The starting design is a nanobody that sits against a ferrous iron transporter FeoA-like domain-containing protein, using all three CDR loops and one face of its framework. The structures are modelled, and every effect on binding described here is a prediction drawn from them, not a measurement.

Target sequence: MKKGIKKLSSLATGKSAVIIEFEKDDLHIKLMEMGCVPGETVKIEKIAPLGDPISIMVAGYNLSLRKTEADHIWVEEI

Starting nanobody: EVQLVESGGRLVRTGGSLRLSCAASGFTGPPYFFGWFRQAPGKEREVVAAITDNGGFPWHADSVKGRFTISRDNAKNTVYLQMNSLKPEDTAVYYCAALVIDPREGKAEMYWGQGTQVTVSS

Predicted complex (target, then binder):
């Protein structure tokens, strides 16, 4: 368990966080190609009623993530 | 005609040091992000270090913290990876990558170099 960090999927709408690291699997390159890079700030814009998809603001644009994708991103809440 | 060209990879002994360079050209503006990635034989490509376009808060993976340092020279449009205290597990092809964001189009695109081989012998 990583001290002081939580999964992006656990943040409530309106919260902001900094991307700290990723689950160590093959998804992290895909996420970075979409703009979810280490050190970047993200904000939860909207969470669909069943918790999927999750709309975030990252790198100056809106990105829609599956909950499974957001589960792979570890963040530190601001 | 975006190009990223890595250089500096070679064979070094355990405990040695090496500096990789990545020269970027053909971008219409500075890339949002530069990163160094590596891929060892039979493994997934992984990010080892990253830096934003202003050189602000560089990031390093836990496996290389304290040993590797990413830096950027905006005047030369070049990003570096200083690698110290090298271990055999650092053996990999090292790739430079650059991320370009177009917020108006809602697009992100990552460009990759061809890679430079680093081999760390015992």

Residues are numbered sequentially along each chain, not by an antibody scheme, and all changes are in the binder. The binder's framework residues F37, V47 and W112, with M110 of CDR3, cover a helical patch formed by target I29, M32 and E33. In CDR1, F33 rests on target V37 and Y32 hydrogen-bonds to target E40. W59 of CDR2 lies against target P38, and I101 of CDR3 meets target A59 and Y61.

The first variant, F33I+P58A, is predicted to weaken binding greatly. It trades the CDR1 ring on target V37 for a smaller, branched side chain and removes a CDR2 proline that has no stable target contact. The variant cannot be placed reliably on the target, so lost packing and altered loop shape both remain possible causes.

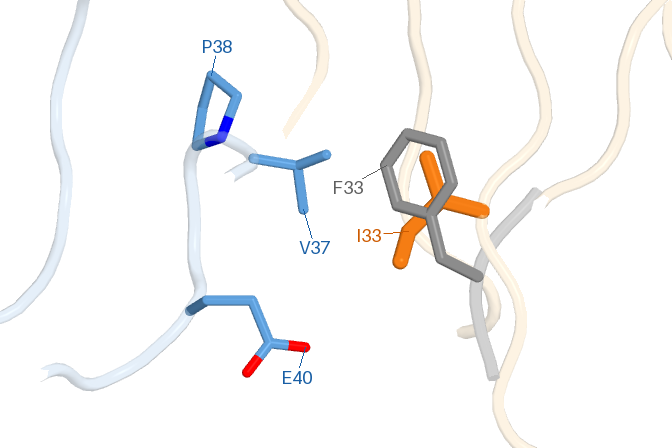
F33I near target V37, P38 and E40, with the old side chain in gray, the new one in orange and target residues in blue. Only one of the repeated predictions is pictured each time, with dashes for its possible hydrogen bonds; a bond that most other predictions lack is treated as absent in the text.

With T52I in CDR2, predicted affinity increases. The threonine makes no lasting contact, whereas isoleucine reaches target V37, G39 and E40, and binder R45 also gains a contact with target I29. A larger, nonpolar side chain probably fills unused space beside the exposed valine. This variant becomes the running best.

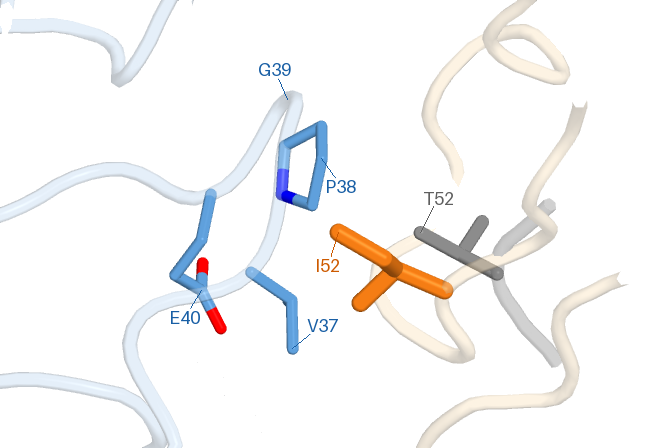
T52I beside target V37, P38, G39 and E40.

Adding A108T in CDR3 leaves the modelled interaction about as strong as before. Threonine keeps alanine's contacts with target M34 and Y61 and adds a hydrogen bond to the backbone of target E33. However, binder W112 loses its own bond to that glutamate, and binder V47 leaves target P38. The gain and losses may cancel, and the change is not kept.

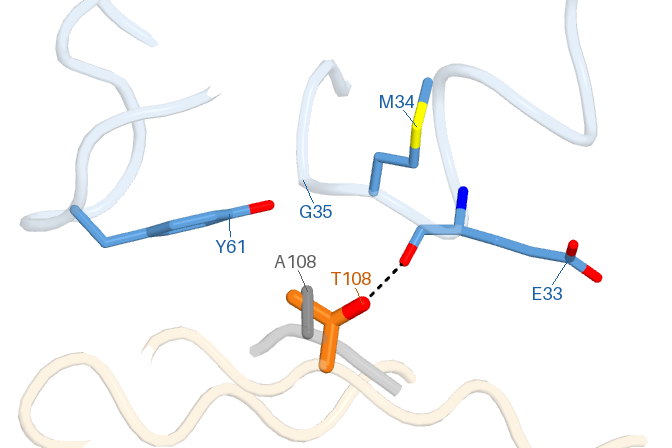
A108T with target E33, M34, G35 and Y61.

I101L, also in CDR3, is expected to hurt binding. Isoleucine touches both target A59 and Y61, while leucine holds only A59. Binder A108 also loses target Y61, and binder R45 loses target I29. Since the two side chains are equal in size, shape is the likely issue: branching next to the backbone seems to suit the space beside the tyrosine.

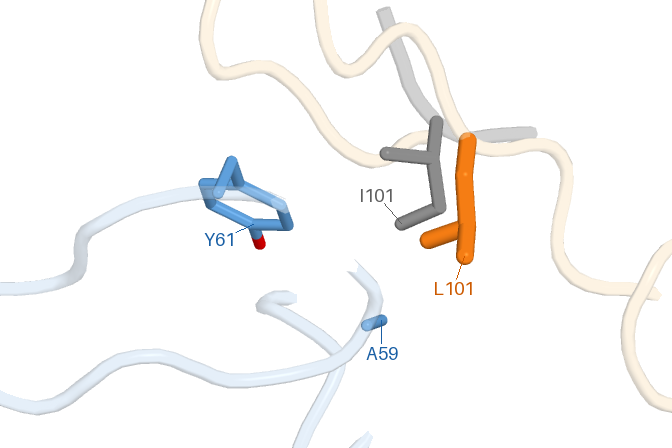
I101L next to target A59 and Y61.

L99D makes a much poorer predicted binder. This CDR3 leucine only grazes target M32, E33, G35 and V37, yet replacing it leaves no dependable bound arrangement. Aspartate would bring a negative charge into a largely nonpolar spot beside a glutamate, where both shedding water and charge repulsion could be costly.

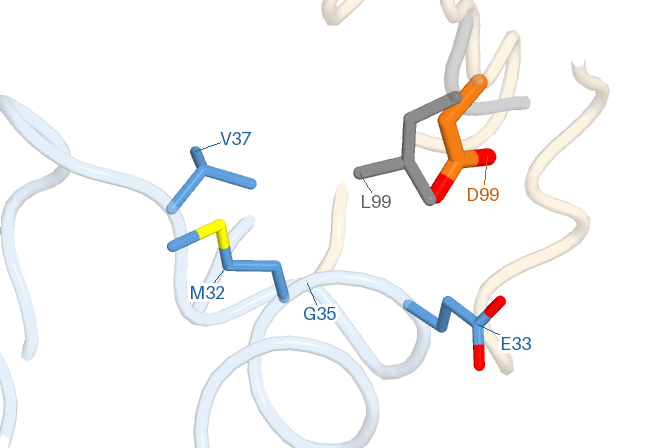
L99D overlaid on the earlier design's pose, with target M32, E33, G35 and V37.

Predicted affinity decreases sharply with F33V+G106I. In the running best, F33 leans on target V37 and G106 of CDR3 just brushes target Y61. Valine may be too short to replace the ring, or isoleucine may restrict a loop where glycine allows freedom. The variant's placement is too uncertain to tell which matters.

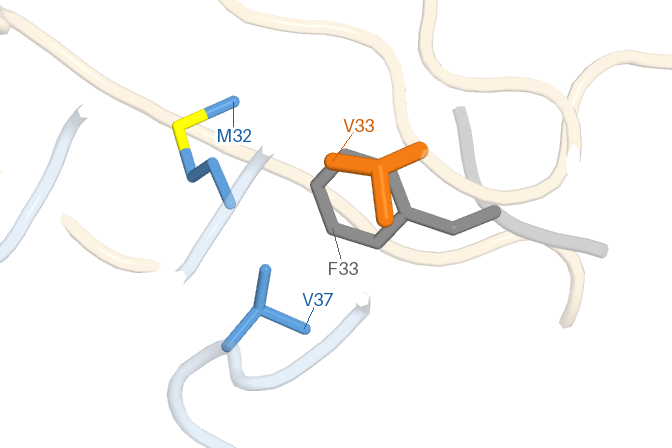
F33V near target M32 and V37.

The CDR3 pair L99Y+P103Q is predicted to weaken binding severely. L99 lies at the edge of contact with the patch around target M32 and V37, and P103 skims target G60 and Y61. No trustworthy complex emerges after the changes. Tyrosine could crowd the interface and losing proline could loosen the loop, but neither effect is isolated.

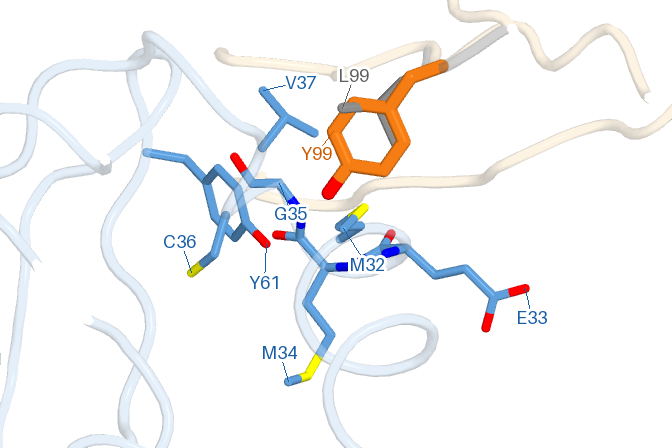
L99Y superimposed on the earlier design's pose, with target M32 through V37 and Y61.

With W59F+M110Y, the modelled interaction gets far weaker. Beforehand, W59 covers target P38 and M110 lies along target M32 and E33; afterwards, the nanobody has no convincing position. Phenylalanine offers the proline less aromatic surface, and a rigid tyrosine may follow the helix less well than flexible methionine. Either could be responsible.

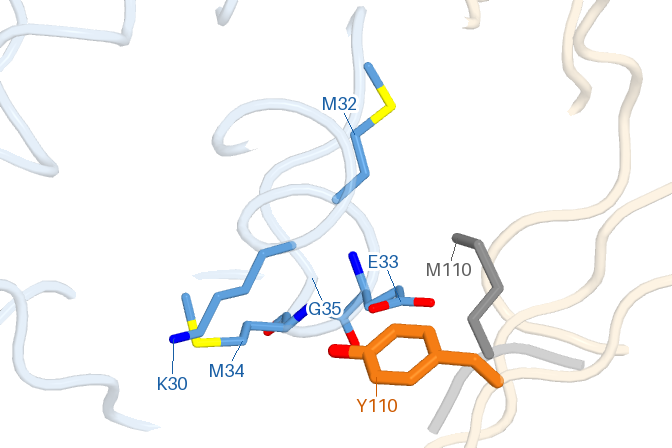
M110Y laid onto the earlier design's pose, with target K30 and M32 through G35.

F33M+K107I gives a poorer predicted binder. Methionine keeps the contact with target V37 and adds target M32, while position 107 in CDR3 gives up its faint touch on target Y61. The backbone hydrogen bond with target H28 passes from binder R45 to V47, and binder A108 loses target Y61. These mixed gains and losses do not clearly explain the result.

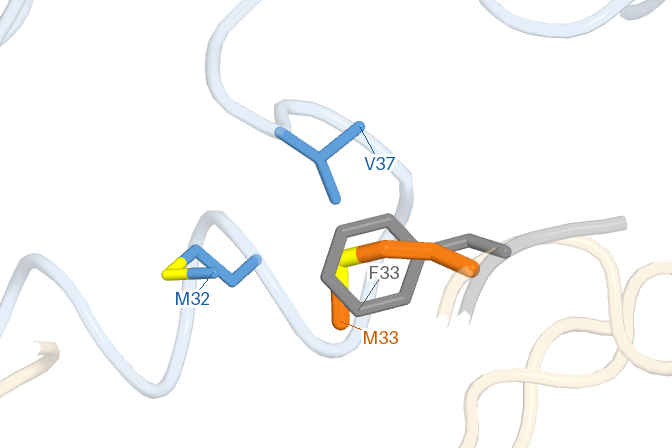
F33M beside target M32 and V37.

I52M+M110I is expected to hurt binding badly. It alters two working contacts, I52 on target V37, G39 and E40, and M110 on target M32 and E33, and no reliable pose remains. Both replacements are hydrophobic, which suggests that at least one site is sensitive to side-chain shape. The running best still carries only T52I.

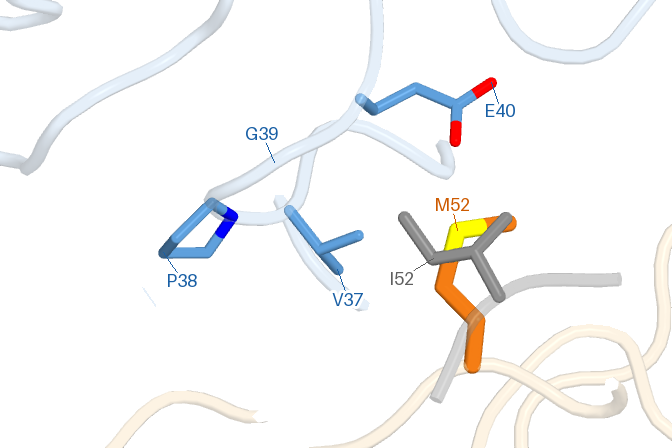
I52M with target V37, P38, G39 and E40.

I101V+G106N is predicted to strengthen binding. Valine preserves the contacts with target A59 and Y61 and, unlike leucine, shares isoleucine's branch next to the backbone. Where glycine hardly reaches target Y61, asparagine sits against target N62 and hydrogen-bonds to its backbone. That new polar anchor on a strand is a plausible source of the gain, although the changes are not tested separately. Both join T52I in the running best.

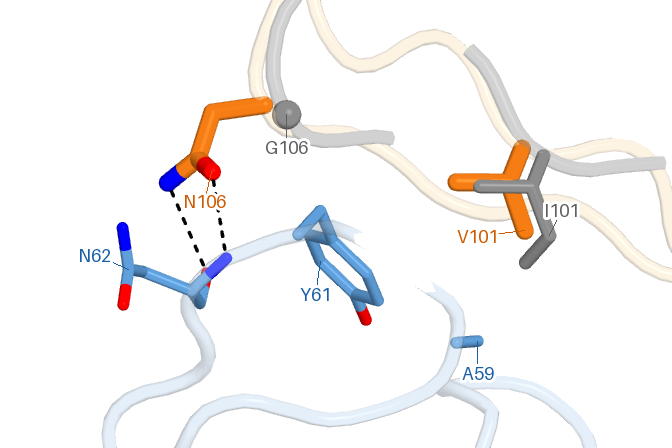
I101V+G106N with target A59, Y61 and N62.

The modelled interaction gets stronger with Y32K+F33I in CDR1. Lysine replaces tyrosine's hydrogen bond to target E40 with a salt bridge and still touches target A59. Isoleucine contacts target M32 and G35 as well as V37, the ring's only partner. The pose shifts: binder V47 moves from target M32 to L27 and H28, binder R45 lets go of target H28 and I29, and binder D53 comes close to the like-charged target E40.

F33I is also part of the much poorer first variant, so its effect may depend on its neighbours, or P58A may be the problem there. Charge pairing and broader nonpolar contact could both contribute here, and both changes are carried forward.

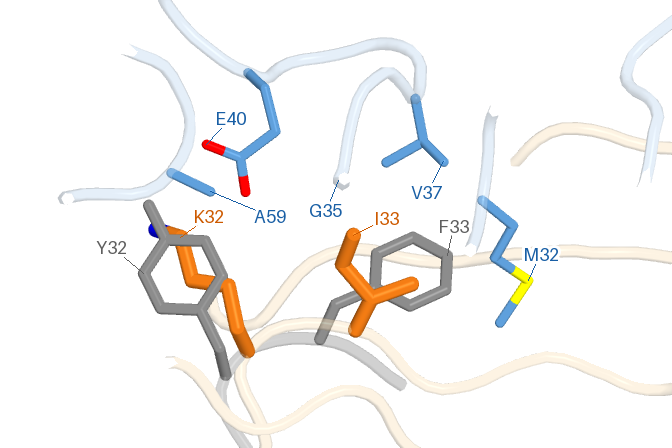
Y32K+F33I with target M32, G35, V37, E40 and A59.

On this new running best, A108P decreases predicted affinity. Proline touches target Y61 just as alanine does, but binder V101 loses its contact with target G60. The proline ring restricts the backbone and removes an amide hydrogen, so it may nudge CDR3 out of its better fit.

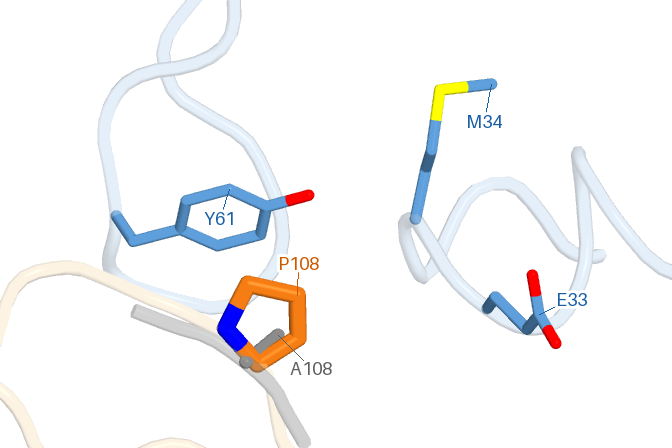
A108P near target E33, M34 and Y61.

W59I in CDR2 is predicted to weaken binding. In the running best, tryptophan hydrogen-bonds to target D25 and lies against target L27 and P38, whereas isoleucine only grazes target M32. The nanobody shifts, gaining some contacts but losing those of binder V47 with target L27 and H28. A broad ring with a hydrogen-bond donor appears to suit these target loops, and isoleucine supplies neither feature.

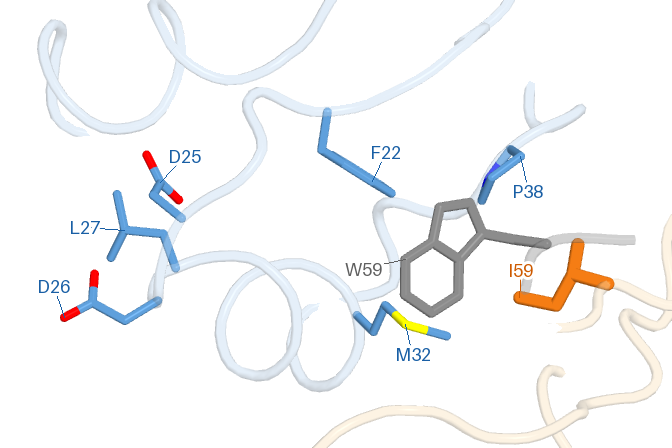
W59I with target F22, D25, D26, L27, M32 and P38.

G35I, at the end of CDR1, yields a poorer predicted binder. Isoleucine makes real contact with target M32, which the glycine scarcely reaches, but binder F37 loses both target I29 and M32 as binder V47 moves onto them. The added bulk seems to displace an aromatic ring that already serves this helix well.

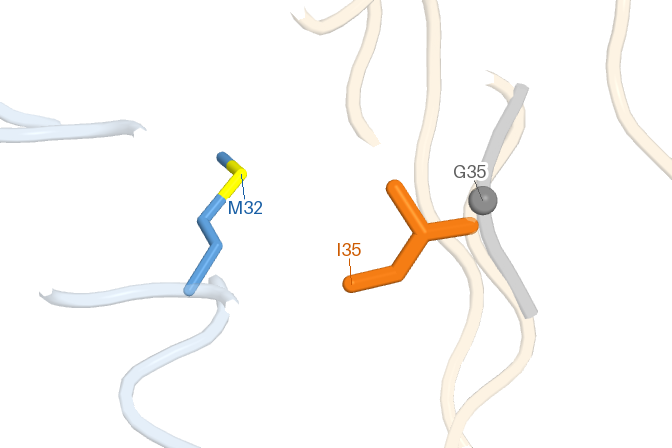
Binder G35I beside target M32.

With F57V+A108P, the modelled interaction gets weaker. F57 in CDR2 spans target I20, P38 and G39, and the shorter valine holds none of them. Proline keeps target Y61 and adds target M34, but binder V101 again loses target G60. Because A108P is unfavorable alone, the cost of removing the ring cannot be separated out.

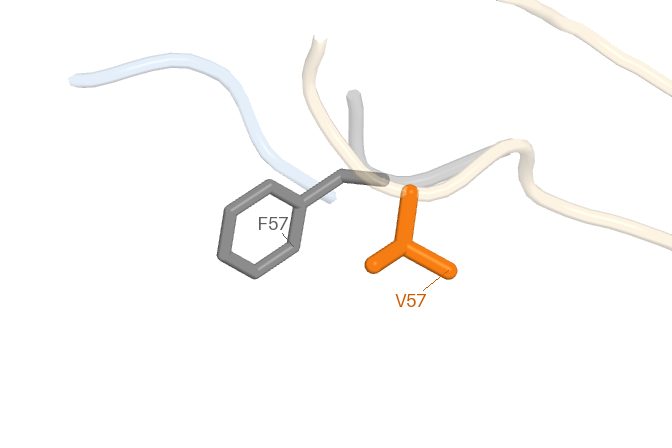
F57V with the old binder laid onto the new pose and no target residue close enough to be drawn.

K107T+A108P in CDR3 is expected to hurt binding. Threonine loses lysine's marginal contact with target Y61, while proline stays on that ring as alanine does. Binder N106 gains target Y61, but binder V101 parts from target G60. That loss recurs in every variant containing A108P, which points to the proline as a shared cause.

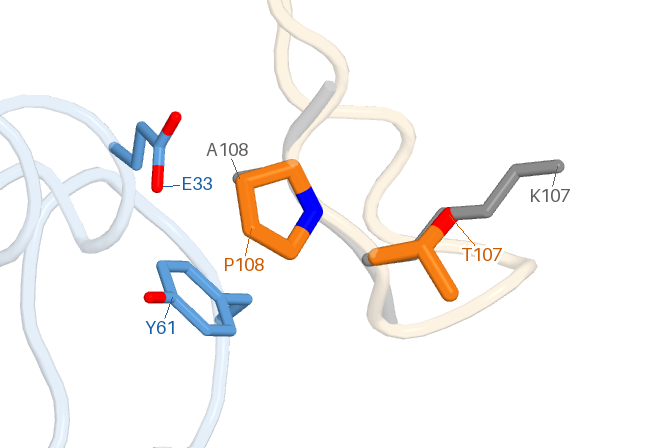
K107T+A108P near target E33 and Y61.

The best design overall is Y32K+F33I+T52I+I101V+G106N. It is a far better predicted binder than the start, though confidence in its modelled interface is only moderate.

Final nanobody: EVQLVESGGRLVRTGGSLRLSCAASGFTGPPKIFGWFRQAPGKEREVVAAIIDNGGFPWHADSVKGRFTISRDNAKNTVYLQMNSLKPEDTAVYYCAALVVDPRENKAEMYWGQGTQVTVSS

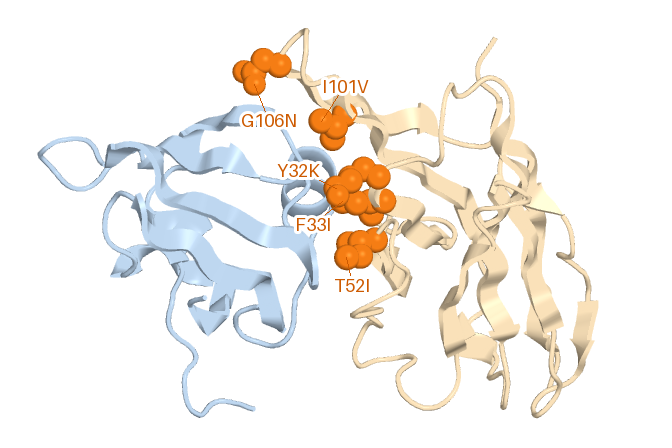
The final complex, with the target in pale blue, the binder in pale orange and side chains that differ from the start as orange spheres.

For this target, the predictions favor nonpolar cover over its I29, M32 and V37, supplied by binder I33, F37, M110 and W112. Beside that patch, they favor isoleucine at binder position 52, the one gain traced to a single change, and tryptophan at 59 against target D25, L27 and P38, with binder F57 alongside. Target A59 and Y61 suit valine or isoleucine at binder position 101. The preferred polar contacts, each introduced together with another change, are binder K32 paired with target E40 and binder N106 bonded to the backbone of target N62.

In the binder, the predictions disfavor aspartate at 99, leucine at 101, proline at 108, and isoleucine at 35 or 59. Replacing M110 also looks risky, although it is only changed in pairs. Positions that make little contact are not necessarily free to vary, and a new contact should be weighed against those it displaces.